# Substitutions in a minibinder against Gp37 protein

The target, Gp37 protein: MSFRPLSQPSDLFDAIAEVLLERINDITVDNYDDFGSAEPGRAGAGAEILVEFERTTPADRSPDGRYGYEYAITLHCVVGRHRHRAALEAVNLAAVVQRVATDALWGLPVDQVKRPEQLRAEPSFFKEGAHGYDAWGVSFTQYVALGPSLAPEDPVTVGMPQAAWKVDNDIDVDDEANYQPLVND

The starting design, a 65-residue minibinder: PPIAPPEEQEALRDEISALILQVQHMDPDDPRAKARARRILELAPRVDYTPARNRRIRDSLEIYQ

The site lay mostly on the target's β-strands. One part was charged, with Glu52 and Glu54 beside Arg55, and Tyr32 in a nearby loop. Another, running from Glu122 to Glu128, included the nonpolar side chains of Pro123, Phe125 and Phe126. The binder met this surface with its first and third helices and the loop preceding the third.

All structures and outcomes described here were computed predictions, untested by experiment.

## Q24W

The Q24W mutant was predicted to bind far worse than the starting design, which remained the running best. Gln24, in the binder's first helix, had rested against target Phe126. With tryptophan there, no reliable binding pose emerged, suggesting that the large indole ring was hard to accommodate even beside an aromatic partner.

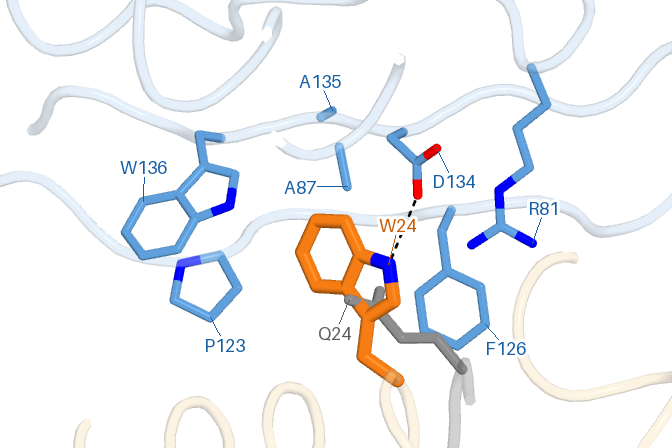
Q24W near target Arg81, Phe126 and Asp134, with the old side chain gray, the new one orange and target residues blue. In every panel, a dashed line is a polar contact in that particular model; the discussion ignores those that don't recur across predictions.

## R53Q

With R53Q, predicted affinity sank far below the running best. Arg53, in the binder's third helix, had formed salt bridges with target Glu52 and Glu54. The shorter, neutral glutamine apparently offered nothing in their place, and the mutant could not be positioned with confidence.

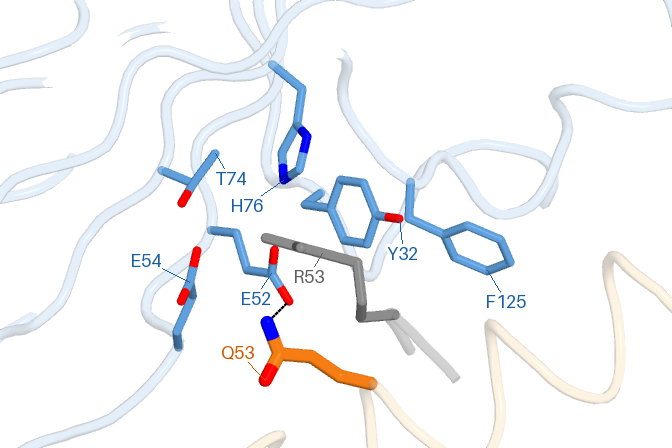
R53Q with target Tyr32, Glu52, Glu54 and His76.

## Q24I

Edited by Q24I, the binder was expected to bind less strongly, and the substitution was dropped. Isoleucine might seem a natural partner for target Phe126, which the glutamine had touched, but the pose became uncertain. A branched, wholly nonpolar side chain may have fitted this spot poorly.

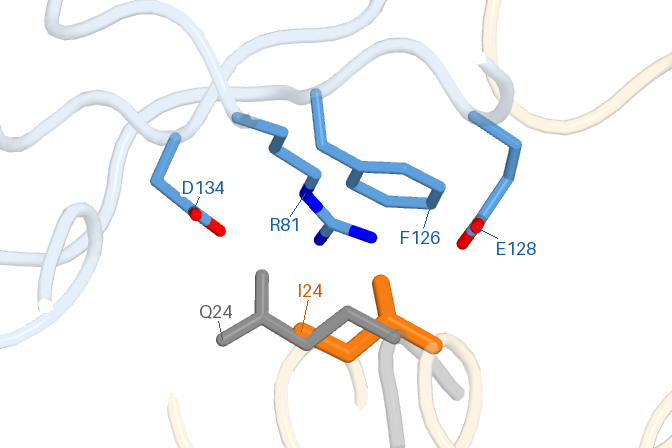
Q24I with target Arg81, Phe126, Glu128 and Asp134.

## I63T

I63T helped predicted binding and gave a new running best. Ile63, in the binder's third helix, had only grazed target Glu128, whereas threonine formed a hydrogen bond to it, and binder Tyr64 gave up its own. A hydroxyl probably suited the carboxylate better than a hydrocarbon did.

The binder's first helix also gained contacts: Val23 met target Phe126, the backbone of Gln24 bonded to target Arg81, and His25 bonded to target Asp134.

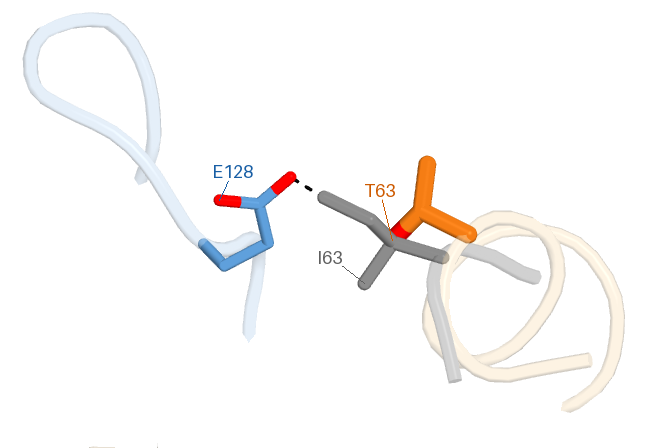
I63T beside target Glu128.

## S60G

As a mutant of the running best, S60G was a stronger predicted binder, and it was carried forward. Ser60, in the binder's third helix, had lain against target Phe126 and hydrogen-bonded to its backbone, while glycine scarcely reached that residue or the adjacent Lys127. Elsewhere, binder Ser17 gained a hydrogen bond to the backbone of target Pro123, and binder Arg53 met target His76. Removing the side chain may have let the helices settle more favorably.

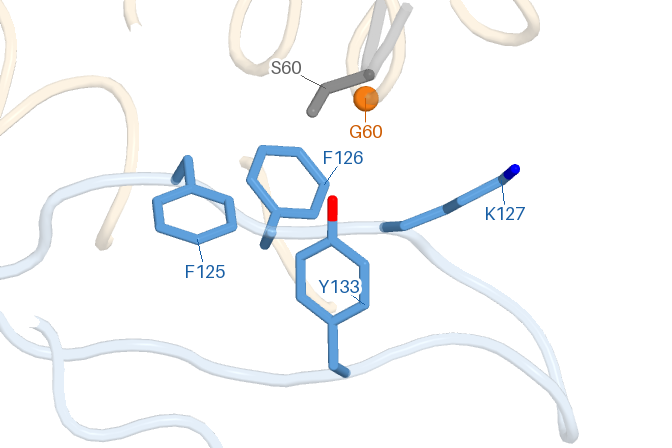
S60G with target Phe125, Phe126, Lys127 and Tyr133.

## D48W and T50Y

Together, D48W and T50Y seemed to diminish computed affinity greatly, and neither was kept. In the binder's loop, Asp48 had paired with target Arg55, while Thr50 had hydrogen-bonded to target Glu52 and touched target Glu54. The mutant had no dependable pose. Lost polar contacts or added aromatic bulk at either position could have been responsible.

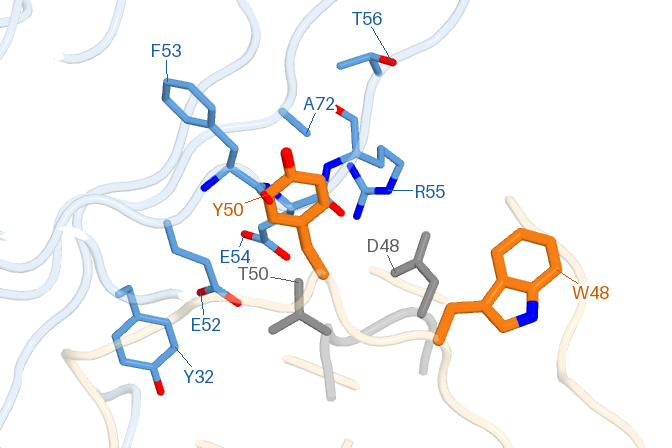
D48W and T50Y laid onto the earlier design's pose, near target Glu52, Glu54 and Arg55.

## R55S

The R55S mutant was modelled as binding worse and was set aside. The binder's Arg55, in the third helix, had formed a salt bridge with target Asp34, but serine found no lasting partner. The pose shifted, and although the first helix gained some contacts, binder Arg13 lost its salt bridge to target Glu54. The replaced arginine may have helped to orient the binder.

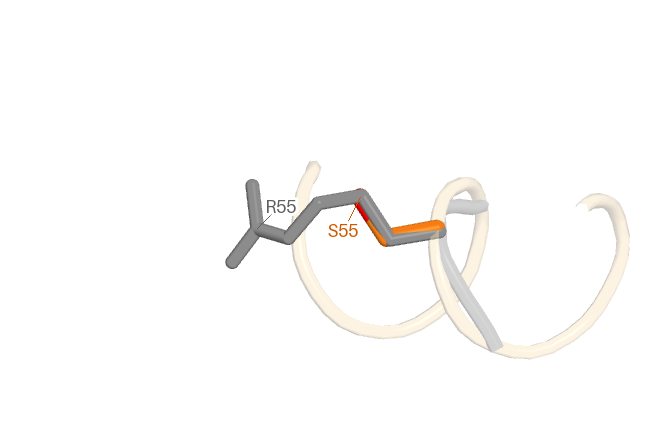
R55S with the old binder laid onto the new pose and no target residue close enough to draw.

## A52I

The predicted affinity of the A52I mutant fell far below the running best. Ala52, in the binder's third helix, had sat against target Tyr32, and isoleucine left the complex without a well-defined arrangement. A space suited to a methyl group was probably too tight for a branched side chain.

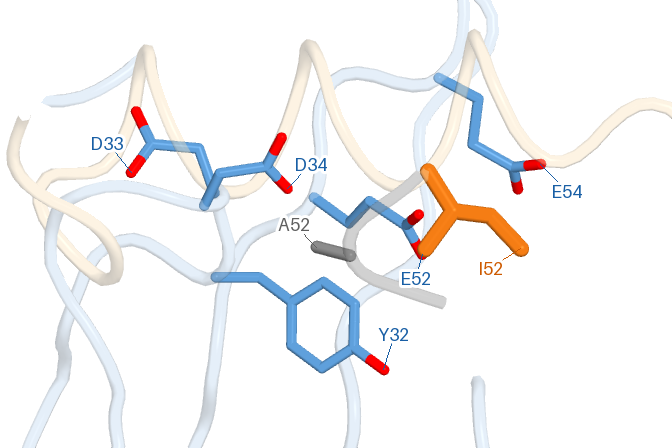
A52I laid onto the earlier design's pose, near target Tyr32, Asp33 and Asp34.

## R53Q revisited

When R53Q was made in the current running best, the binder was expected to bind much less strongly. By now binder Arg53 touched target His76 and hydrogen-bonded to target Thr74, besides bridging the two glutamates. Glutamine again seemed unable to compensate, gave no reliable pose and was discarded.

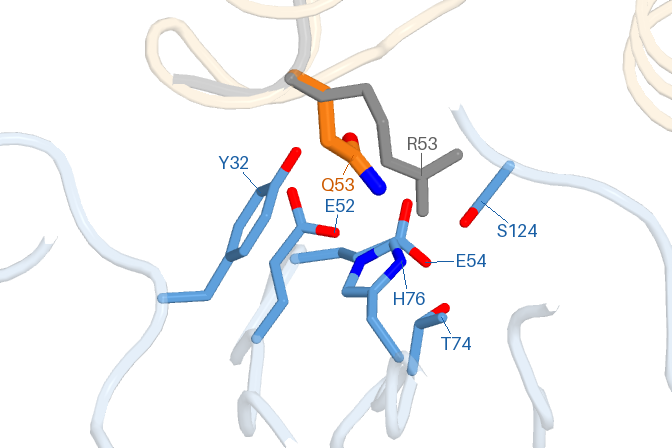
R53Q laid onto the earlier design's pose, near target Glu52, Glu54, Thr74 and His76.

## D14L and D48E

The combination of D14L and D48E hindered predicted binding and was not retained. Leucine in the binder's first helix removed a negative charge near target Glu122 but hardly touched that residue. In the loop, glutamate kept the charge of binder Asp48, yet the salt bridge to target Arg55 dwindled to a glancing contact. The extra methylene may have spoiled the geometry, though neither substitution was tested alone.

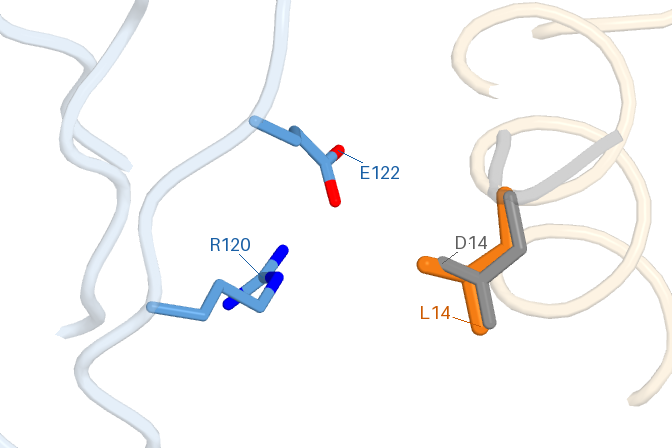
D14L with target Arg120 and Glu122.

## R53H

R53H made a stronger predicted binder and became the running best. Histidine gave up the arginine's salt bridges to target Glu52 and Glu54, along with its contacts to Thr74 and His76. Instead it hydrogen-bonded to target Tyr32 and nestled against that residue, Ser124 and Phe125. The salt bridges were therefore replaceable. A compact ring that is both polar and aromatic probably offered packing that glutamine could not.

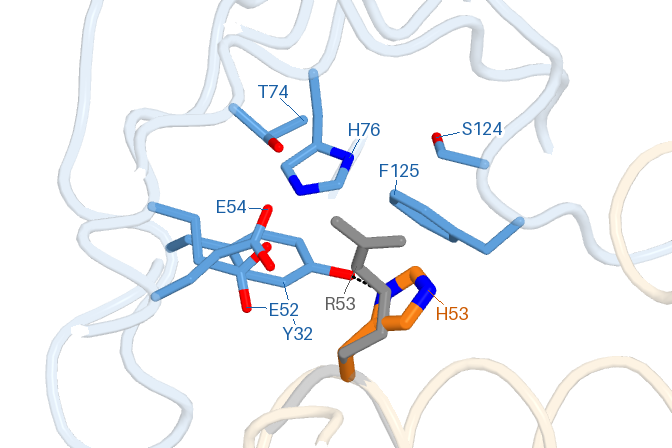
R53H with target Tyr32, Glu52, Glu54, Ser124 and Phe125.

## L61Q

L61Q appeared to reduce computed affinity sharply and was rejected. Leu61, in the binder's third helix, had leaned on target Phe126, and with glutamine the binder could not be placed reliably. A polar amide, costly to strip of water, was presumably a poor cover for the phenyl ring.

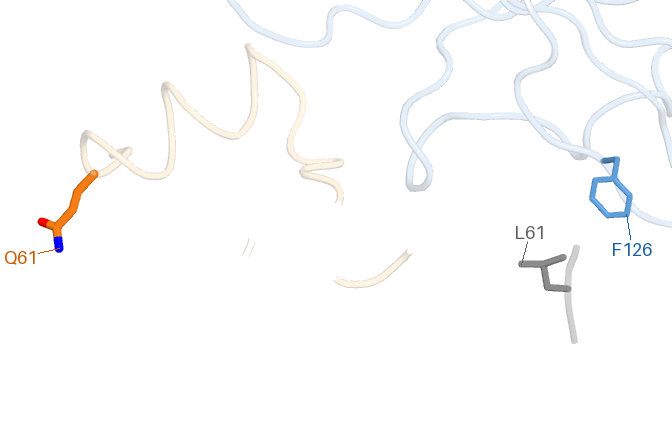
L61Q laid onto the earlier design's pose, beside target Phe126.

## Q24W revisited

Made in the current running best, Q24W was again predicted to bind far worse. Binder Gln24 now had a backbone hydrogen bond to target Arg81 as well as its contact with target Phe126. Tryptophan once more left the pose unresolved, so the intervening substitutions had apparently made no room for it.

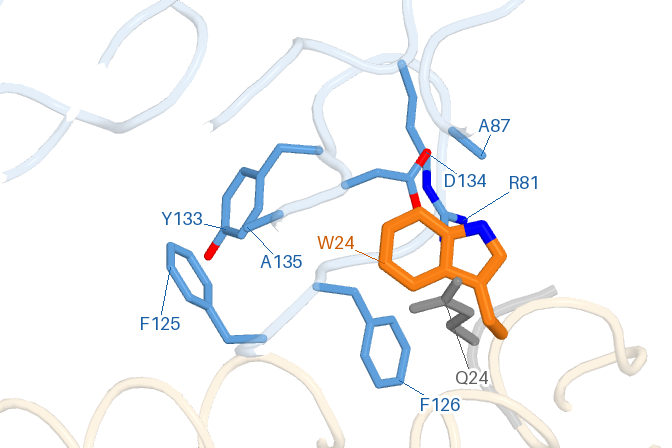
Q24W laid onto the earlier design's pose, near target Arg81, Phe126 and Asp134.

## G60F

With G60F, the binder was expected to hold the target much less strongly, so glycine stayed. Binder Gly60 had just brushed target Phe126 and Lys127. Phenylalanine did contact target Phe125, but with the binder in a different pose. Taken with the gain from S60G, this suggested that the helix needed a close approach here.

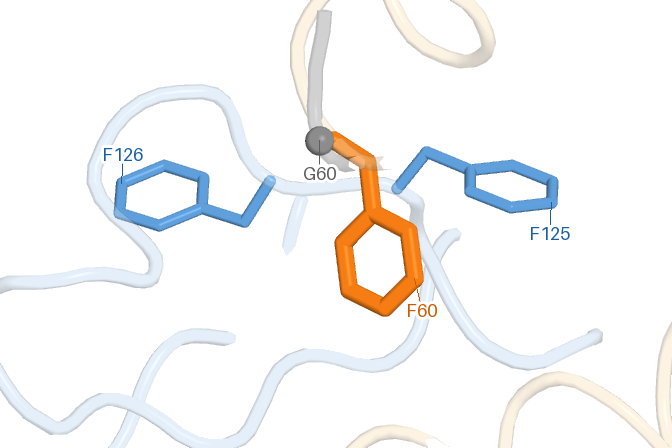
G60F near target Phe125 and Phe126, with the old binder laid onto the new pose.

## I57S and Y64R

I57S and Y64R together severely hindered modelled binding, and both were dropped. In the binder's third helix, Ile57 had lightly touched target Ser124, and Tyr64 had lain against target Phe126 and Glu128. The mutant adopted another pose in which neither new residue kept a contact. Loss of aromatic packing was a plausible cause, but could not be separated from loss of the isoleucine.

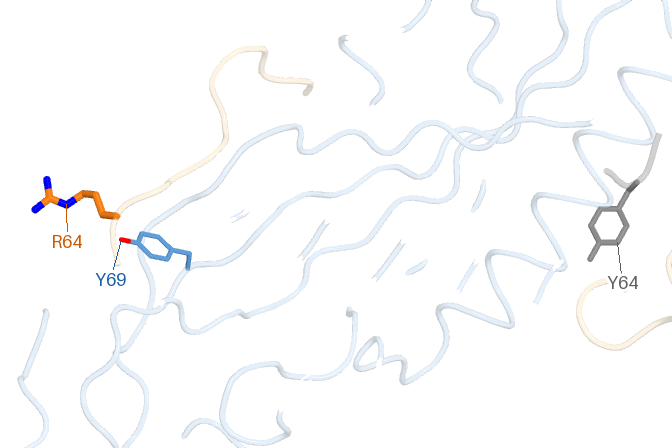
Y64R near target Tyr69, with the old binder laid onto the new pose.

## H25R

H25R was a far weaker predicted binder than the running best. His25, in the binder's first helix, had hydrogen-bonded to target Asp134, whereas arginine made no stable contact despite its complementary charge. Binder Arg56 gained a contact with target Phe35, but the hydrogen bonds to target Arg81 and Glu128 disappeared. Shape seemed to matter more than charge here.

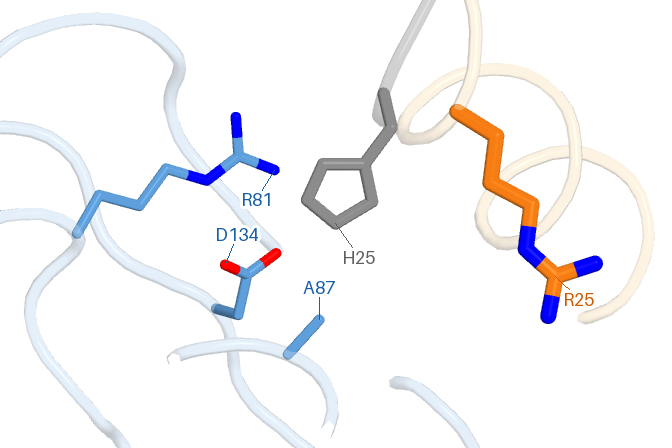
H25R with target Arg81, Ala87 and Asp134.

## H25F

H25F seemed to lower predicted affinity steeply, and histidine was retained. Phenylalanine exchanged the hydrogen bond to target Asp134 for contact with target Ala87, while binder Tyr64 parted from target Glu128. Together with H25R, this pointed to a preference for a small, polar ring.

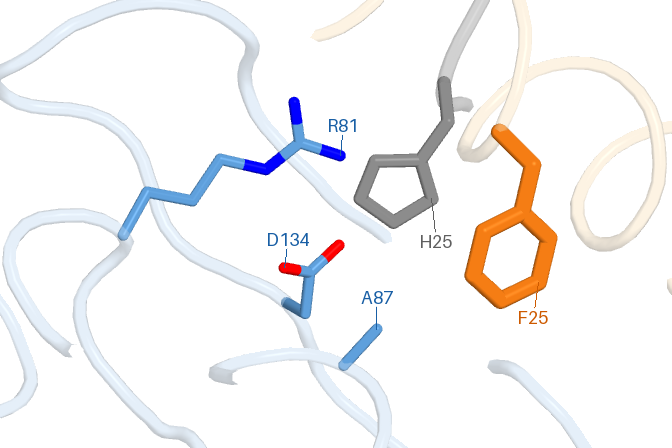
H25F with target Arg81, Ala87 and Asp134.

## D14A and Q24G

The mutant carrying D14A and Q24G was predicted to bind better and became the running best. Alanine made no lasting contact but removed the like charge near target Glu122. Glycine gave up contact with target Phe126 while keeping the backbone hydrogen bond to target Arg81. Binder Ile20 gained packing against target Ser124 and Phe125.

Less repulsion, less bulk or both may have helped. Binder His25 also lost its hydrogen bond to target Asp134, so that bond alone may not have explained the earlier preference for histidine.

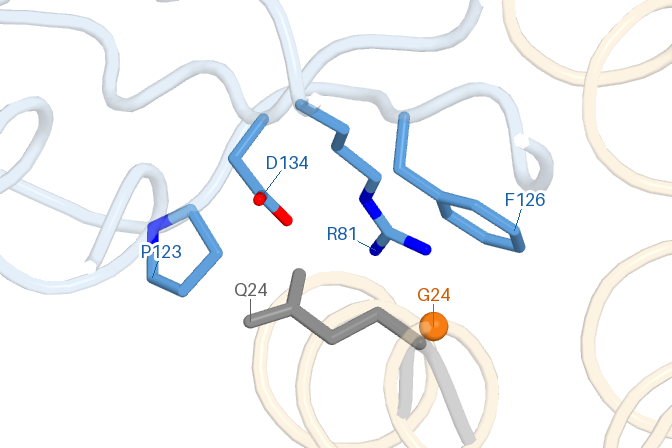
Q24G with target Arg81, Pro123, Phe126 and Asp134.

## The resulting design

The best design overall: PPIAPPEEQEALRAEISALILQVGHMDPDDPRAKARARRILELAPRVDYTPAHNRRIRDGLETYQ

It carried D14A, Q24G, R53H, S60G and I63T. It was predicted to bind far better than the starting design, and its interface was modelled with confidence.

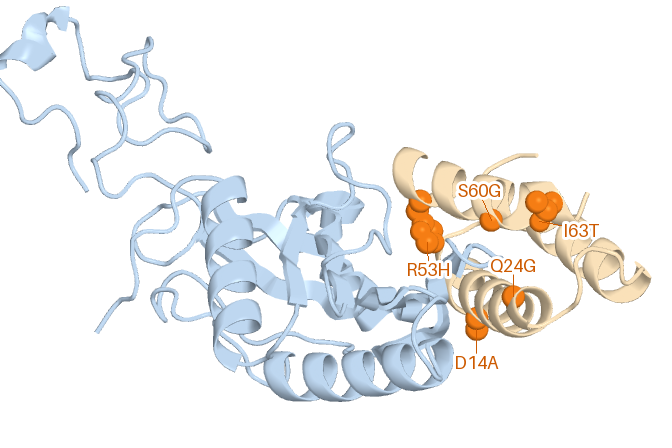
The final complex, with the target pale blue, the binder pale orange and side chains that differ from the start as orange spheres.

## What the target asked of a binder

The predictions favored nonpolar cover for target Phe126, supplied by binder Ile20, Val23, Leu61 and Tyr64, and for target Pro123, supplied by binder Leu21. Against target Tyr32 they favored the binder's small Ala52 and the hydrogen-bonding ring of His53, with Arg56 alongside.

Polar contacts completed the favored interface. Binder Arg13, Asp48 and Asp59 formed salt bridges with target Glu54, Arg55 and Lys127, respectively. Binder Thr50 and Thr63 hydrogen-bonded to target Glu52 and Glu128, and binder Ser17 to the backbone of target Pro123. The binder's His25 and Arg55 also fared better than their replacements, although the final contacts did not show why.

The predictions favored glycine at binder position 60 and, as a pair, alanine at 14 with glycine at 24. They disfavored bulky nonpolar side chains at 24, 25, 52 and 60, glutamine at 53 or 61, paired aromatic rings at 48 and 50, and serine at 57 combined with arginine at 64. Every retained substitution made a side chain smaller, suggesting that this site rewarded close approach and well-placed polar groups more than added bulk.